Scientist: A tryptophan among many acidic side chains marks this site on the target, a rhodanese domain-containing protein.

The target sequence is: MDQYQQLVEAALQTVDEVFPWDLEEEIETTSSLILLDIREAHEFEMMHIKNSLHVPRGVLEGACVWNYDDTVPELAKARNQNIIVICRSGNRSALAAQTMQLMGFENVRSLKMGIKGWNDNDIEMVDANQQIVDIDKADKWLNMAVSADKLQP

The starting minibinder, 70 residues long, is: FEVDFRNYTDEDFFRLYQFVLTGEPLEVLFVLRRHRDGLKGRLRERVERLYRRFKRRNPEAYERYKHIVQ

How do they meet?

Colleague: Every structure and binding effect here is a computed prediction, not a measurement. Binder helix 1 lies against the target's Trp21, Phe19 and Met113, while arginines on helix 3 face its carboxylates. Each mutant is made from, and compared with, the best design so far, called the template.

Scientist: What does p.Arg53Leu do in helix 3?

Colleague: Predicted binding is much stronger, and this becomes the template. Arginine forms a salt bridge with target Asp120, whereas leucine simply rests against it. Binder Arg56 also gains packing against target Ile135 and Asp139, so leucine may help its neighbour settle.

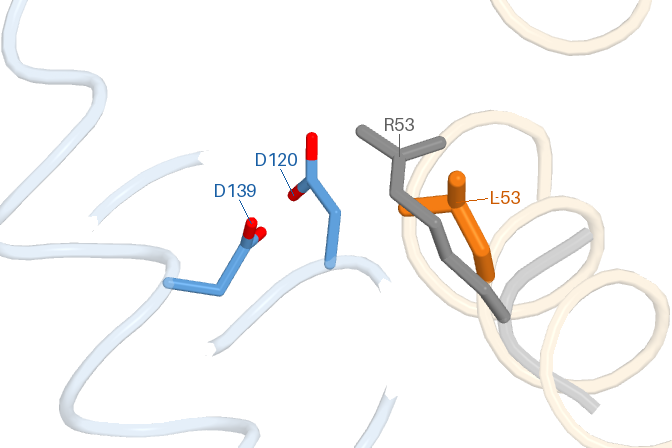
The p.Arg53Leu mutation near target Asp120 and Asp139, with the old side chain gray, the new one orange and target residues blue. Throughout, dashed lines are the polar contacts of just the one model drawn; only those that persist from model to model count as bonds in the text.

Scientist: And p.Leu53Lys?

Colleague: That greatly weakens predicted binding. Lysine pairs with target Asp120 and Asp139, but binder Arg56 loses its packing against target Ile135, Asp136 and Asp139. The added salt bridges apparently fail to compensate.

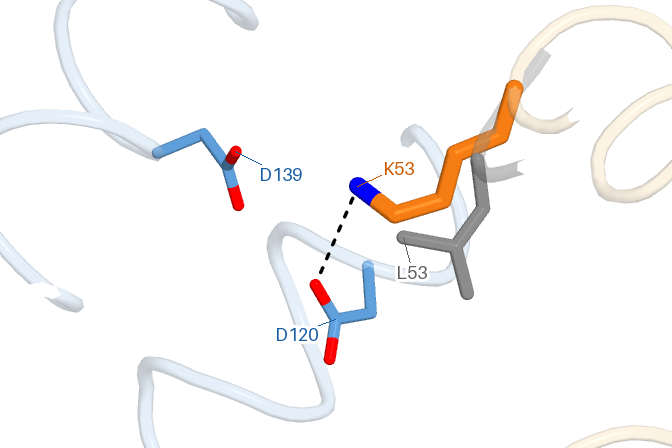
The p.Leu53Lys mutation beside target Asp120 and Asp139.

Scientist: What about p.Leu50Phe/p.Arg52Pro/p.Arg56Val?

Colleague: Modelled binding is far weaker, with no reliable placement of the binder. The template's Leu50 only grazes target Asn121, but both arginines pair with target Asp122. Those charges disappear, and proline may distort helix 3, though the effects cannot be separated.

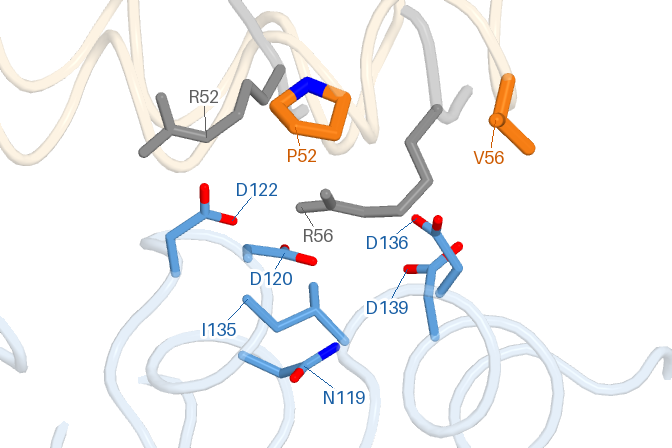
The p.Arg52Pro and p.Arg56Val mutations laid onto the template's pose, near target Asp122 and Asp136.

Scientist: How does p.Arg56Asn fare?

Colleague: It is predicted to bind much more weakly. Arginine bridges to target Asp122 and Asp136 and lies along Ile135, Asp136 and Asp139. The shorter, neutral asparagine offers just a hydrogen bond to Asp136. Binder Arg42 gains a salt bridge to target Glu28, evidently too little in return.

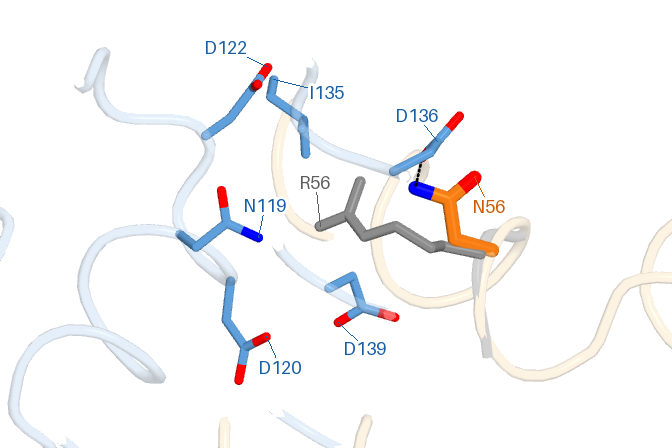
The p.Arg56Asn mutation among target Asp122, Ile135, Asp136 and Asp139.

Scientist: And p.Arg56Val alone?

Colleague: Predicted binding weakens. Valine hardly reaches target Asp136 and Asp139 and forms no salt bridge, which again suggests that length and positive charge matter here.

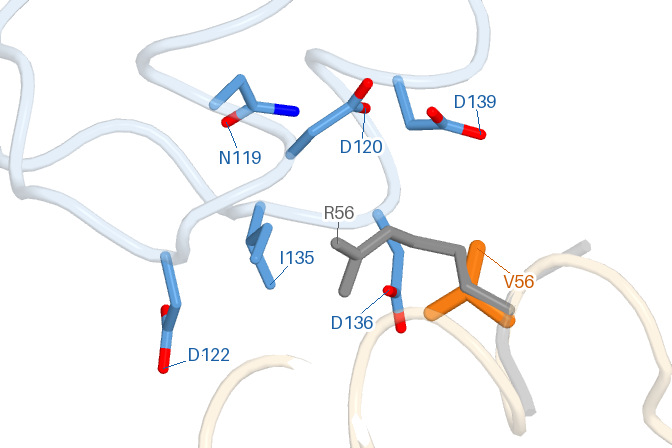
The p.Arg56Val mutation facing target Asp122, Asp136 and Asp139.

Scientist: What happens with p.Glu11Asp/p.Leu21Ile/p.Arg57Tyr?

Colleague: Computed binding is much weaker. In helix 1, binder positions 11 and 21 just brush target Phe19 and Asp120, respectively, before and after. Position 57 trades salt bridges with target Asp120 and Asp139 for a hydrogen bond to Lys116, and binder Arg56 stops packing against target Asp136. The lost charge is a plausible cause, but is not isolated.

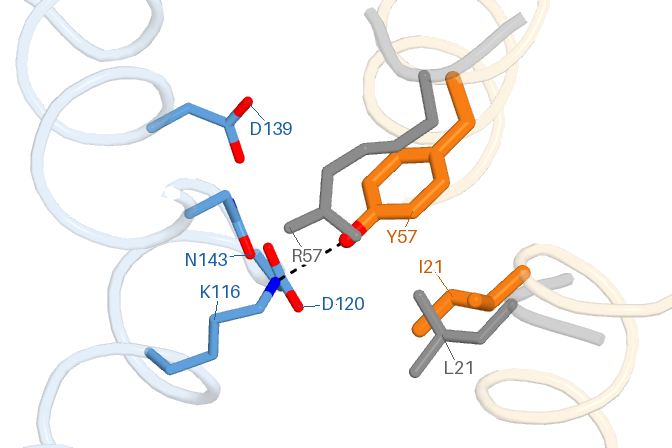
The p.Leu21Ile and p.Arg57Tyr mutations with target Lys116, Asp120 and Asp139.

Scientist: What does p.Leu53Ile give?

Colleague: Much weaker predicted binding. Isoleucine still touches target Asp120, while binder Arg56 loses contact with target Ile135. Branching next to the backbone may fit this helix less well, though the contacts hardly explain so large an effect.

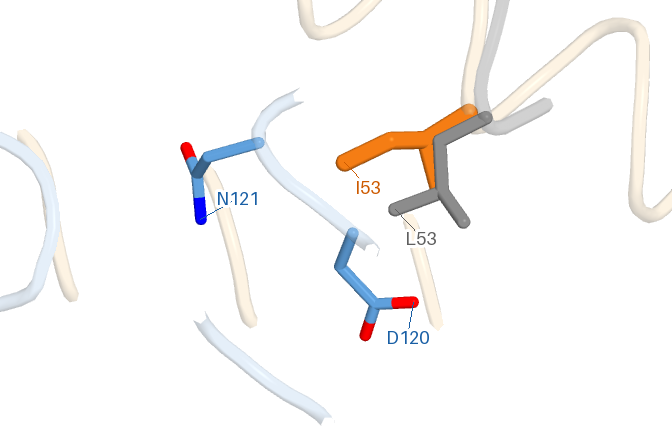
The p.Leu53Ile mutation beside target Asp120 and Asn121.

Scientist: And p.Leu53Asp?

Colleague: Binding is expected to be far weaker, and no dependable pose emerges. A carboxylate where leucine meets target Asp120 would probably be repelled.

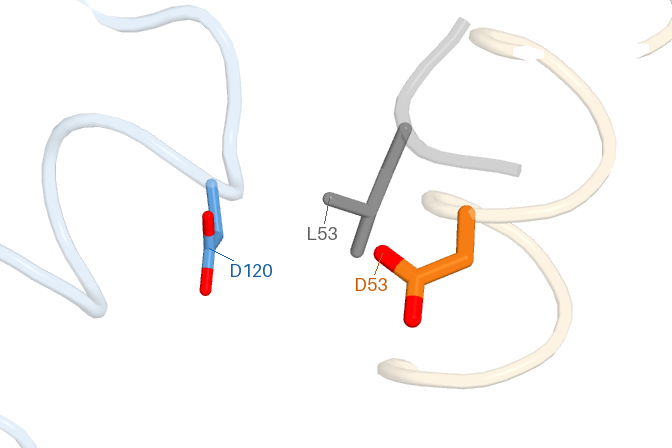
The p.Leu53Asp mutation with target Asp120.

Scientist: In helix 1, what does p.Phe14Asn do?

Colleague: Predicted binding is about the same, so the template stays. Phenylalanine covers target Phe19, Trp21, Lys112 and Met113, while asparagine keeps only the aromatic partners. Binder Tyr17 gains contact with target Trp21, perhaps offsetting the loss.

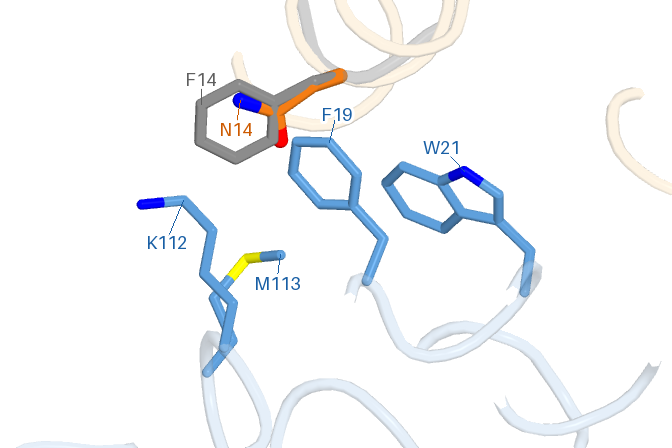
The p.Phe14Asn mutation against target Phe19, Trp21, Lys112 and Met113.

Scientist: And p.Phe14Tyr?

Colleague: It leaves modelled binding essentially unchanged and is not kept. Tyrosine touches the same target residues as phenylalanine, and its hydroxyl seems to add nothing.

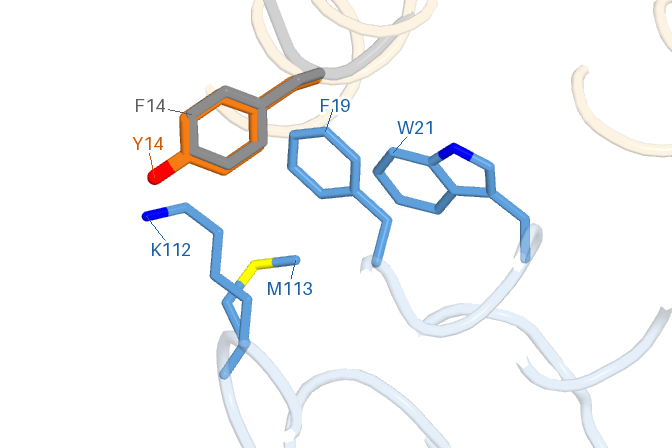
The p.Phe14Tyr mutation against target Phe19, Trp21, Lys112 and Met113.

Scientist: What about its neighbour, p.Phe13Trp?

Colleague: The prediction is weaker binding. Either ring lies against target Trp21. Binder Arg49 gains a hydrogen bond to the backbone of target Asn121, but binder Arg56 loses packing against target Asp136. The larger ring may nudge the interface out of place.

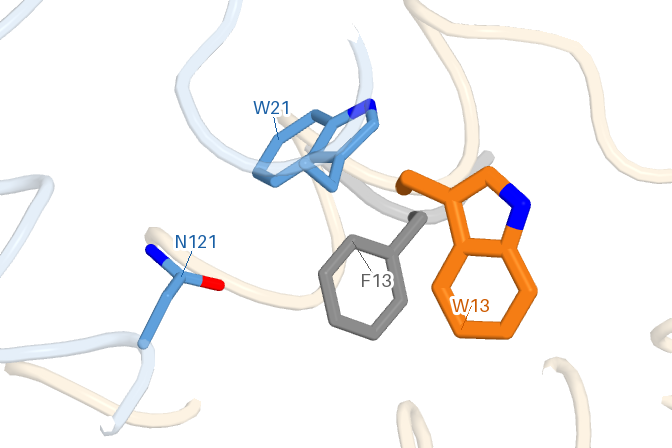
The p.Phe13Trp mutation near target Trp21 and Asn121.

Scientist: How does p.Arg49Gln fare in helix 3?

Colleague: Predicted binding weakens sharply. Glutamine preserves the packing against target Asn121 and Asp122 but loses the salt bridge to Glu24, which points to charge as the important feature.

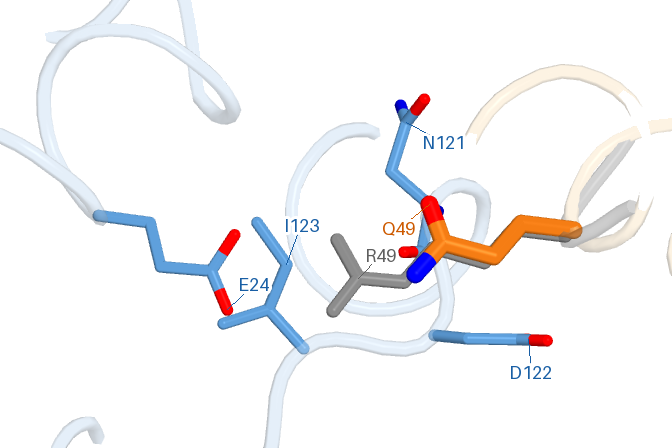
The p.Arg49Gln mutation with target Glu24, Asn121 and Asp122.

Scientist: What does p.Phe13His give?

Colleague: Stronger predicted binding, making this the template. Histidine sits against target Trp21 as phenylalanine does, so the contacts do not explain the gain. A smaller, more polar side chain may suit these acidic surroundings.

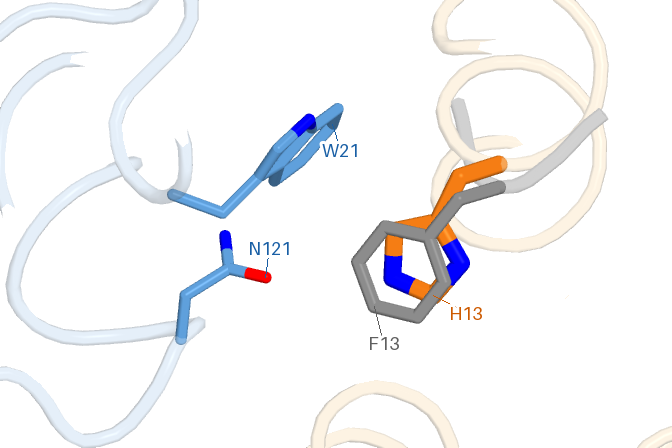
The p.Phe13His mutation near target Trp21 and Asn121.

Scientist: And p.Arg6Glu/p.His13Phe/p.Arg42Ser?

Colleague: Computed binding is weaker. Binder position 6, in a loop, has no lasting target contact either way. Position 13 still meets target Trp21 but reverts to the less favored ring, and serine at 42 in helix 3 gives up arginine's packing and salt bridge with target Glu25. Both could contribute.

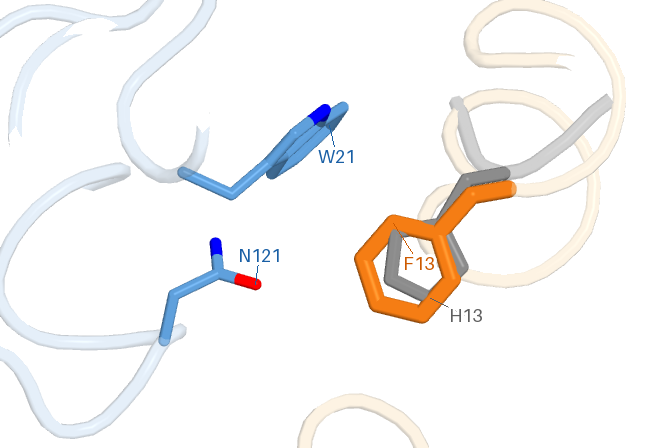
The p.His13Phe mutation near target Trp21 and Asn121.

Scientist: What happens with p.Asp10Thr/p.Phe14Lys/p.Arg56Tyr?

Colleague: This mutant is predicted to bind far more weakly, and its position on the target is uncertain. In the template, Asp10 and Phe14 both touch target Phe19, and Arg56 pairs with target Asp122. Losing that arginine fits the earlier results, although the other mutations may share the blame.

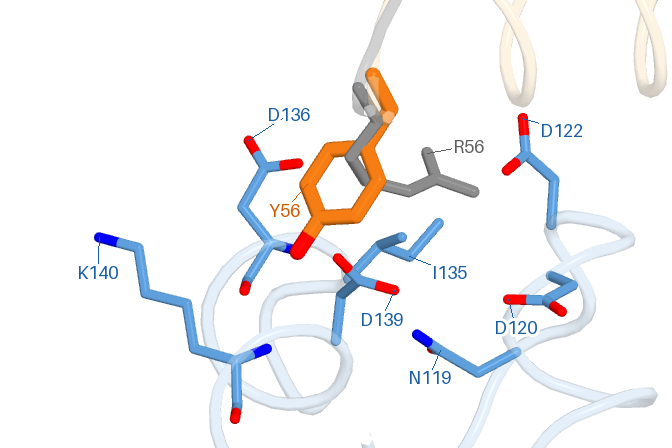
The p.Arg56Tyr mutation laid onto the template's pose, near target Asp122, Ile135, Asp136 and Asp139.

Scientist: What about p.His13Gln?

Colleague: Predicted binding holds roughly level, and histidine stays. Glutamine also rests against target Trp21, suggesting that this contact needs no aromatic ring.

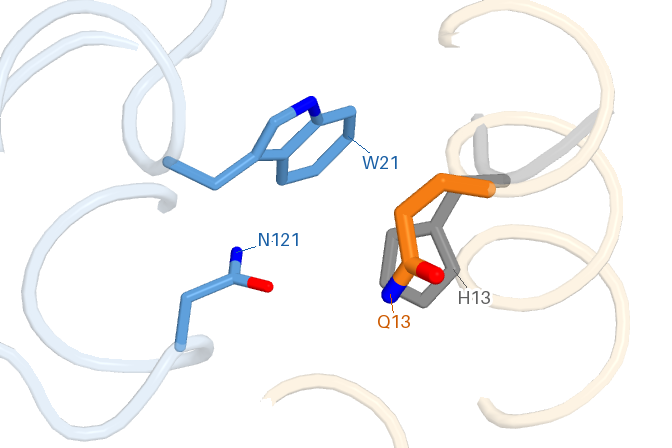
The p.His13Gln mutation near target Trp21 and Asn121.

Scientist: How does p.Phe14Tyr/p.Leu50Ser/p.Leu53Arg fare?

Colleague: Modelled binding is much weaker. Tyrosine keeps phenylalanine's contacts, serine loses a faint touch on target Asn121, and arginine restores the salt bridge to target Asp120. Binder Arg56 loses its hydrogen bond to that aspartate's backbone, while binder Arg49 gains one to the backbone of target Asn121. The single mutants make position 53 the main suspect, but position 50 is never changed alone.

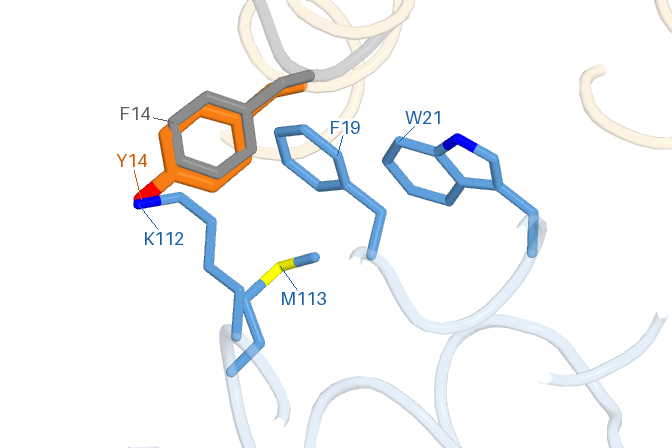
The p.Phe14Tyr mutation with target Phe19, Trp21, Lys112 and Met113.

Scientist: And p.Asp10Ser/p.Leu26Arg/p.Tyr51Ile?

Colleague: Predicted binding is stronger, and all three mutations enter the template. Binder Asp10 touches target Phe19 and hydrogen-bonds to Trp21, but sits near the like charge of Asp22. Serine keeps those contacts, packs against Trp21 and hydrogen-bonds to Asp22. Binder Glu11 gains packing against target Phe19, while binder Arg46 loses its salt bridge to target Asp22. Binder positions 26 and 51, in helices 2 and 3, make no persistent target contact before or after. Relief of repulsion is a reasonable inference, though no mutant isolates it.

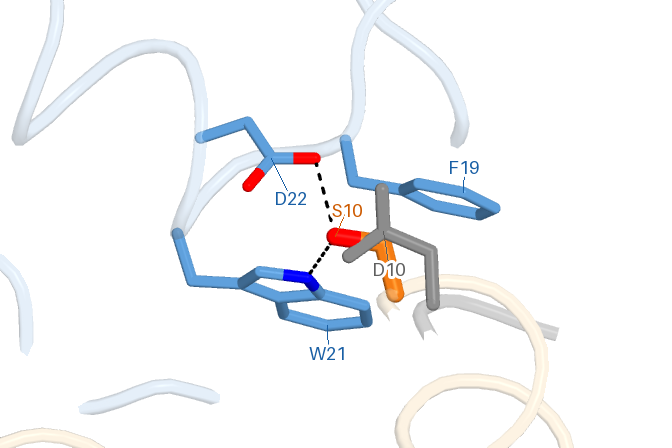
The p.Asp10Ser mutation beside target Phe19, Trp21 and Asp22.

Scientist: Which design is best overall?

Colleague: The one carrying p.Asp10Ser/p.Phe13His/p.Leu26Arg/p.Tyr51Ile/p.Arg53Leu. Its interface is modelled with confidence, and its predicted binding is much stronger than the starting design's.

Its sequence is: FEVDFRNYTSEDHFRLYQFVLTGEPREVLFVLRRHRDGLKGRLRERVERLIRLFKRRNPEAYERYKHIVQ

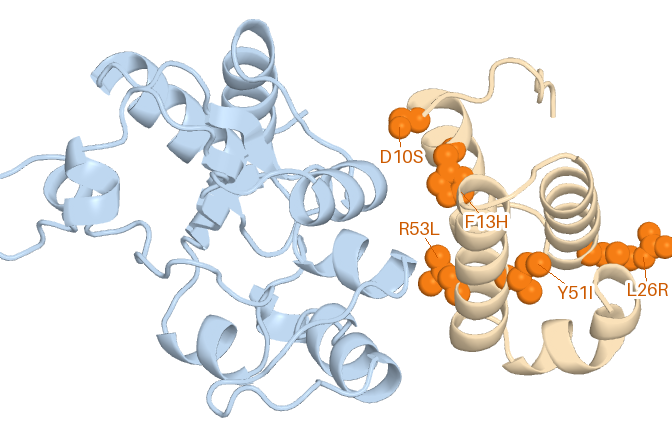
The whole final complex, with the target pale blue, the binder pale orange and side chains that differ from the start as orange spheres.

Scientist: So what does this target want from a binder?

Colleague: The predictions favor arginines along helix 3, most clearly Arg49 facing target Glu24 and Arg56 reaching target Asp122 and Ile135. Binder Arg42, Arg46, Arg52 and Arg57 also form salt bridges, though none is changed alone. Position 53 is the exception: leucine beside target Asp120 outperforms arginine, lysine, aspartate and even isoleucine.

On helix 1, they favor histidine or glutamine at 13 against target Trp21 and, less certainly, a small neutral hydrogen-bonding residue at 10. Position 14 accepts phenylalanine, tyrosine or asparagine, and binder Tyr17 hydrogen-bonds to target Asp120. The predictions argue against extra bulk at 13, shorter neutral residues at 49 or 56, and acidic side chains facing the target's carboxylates.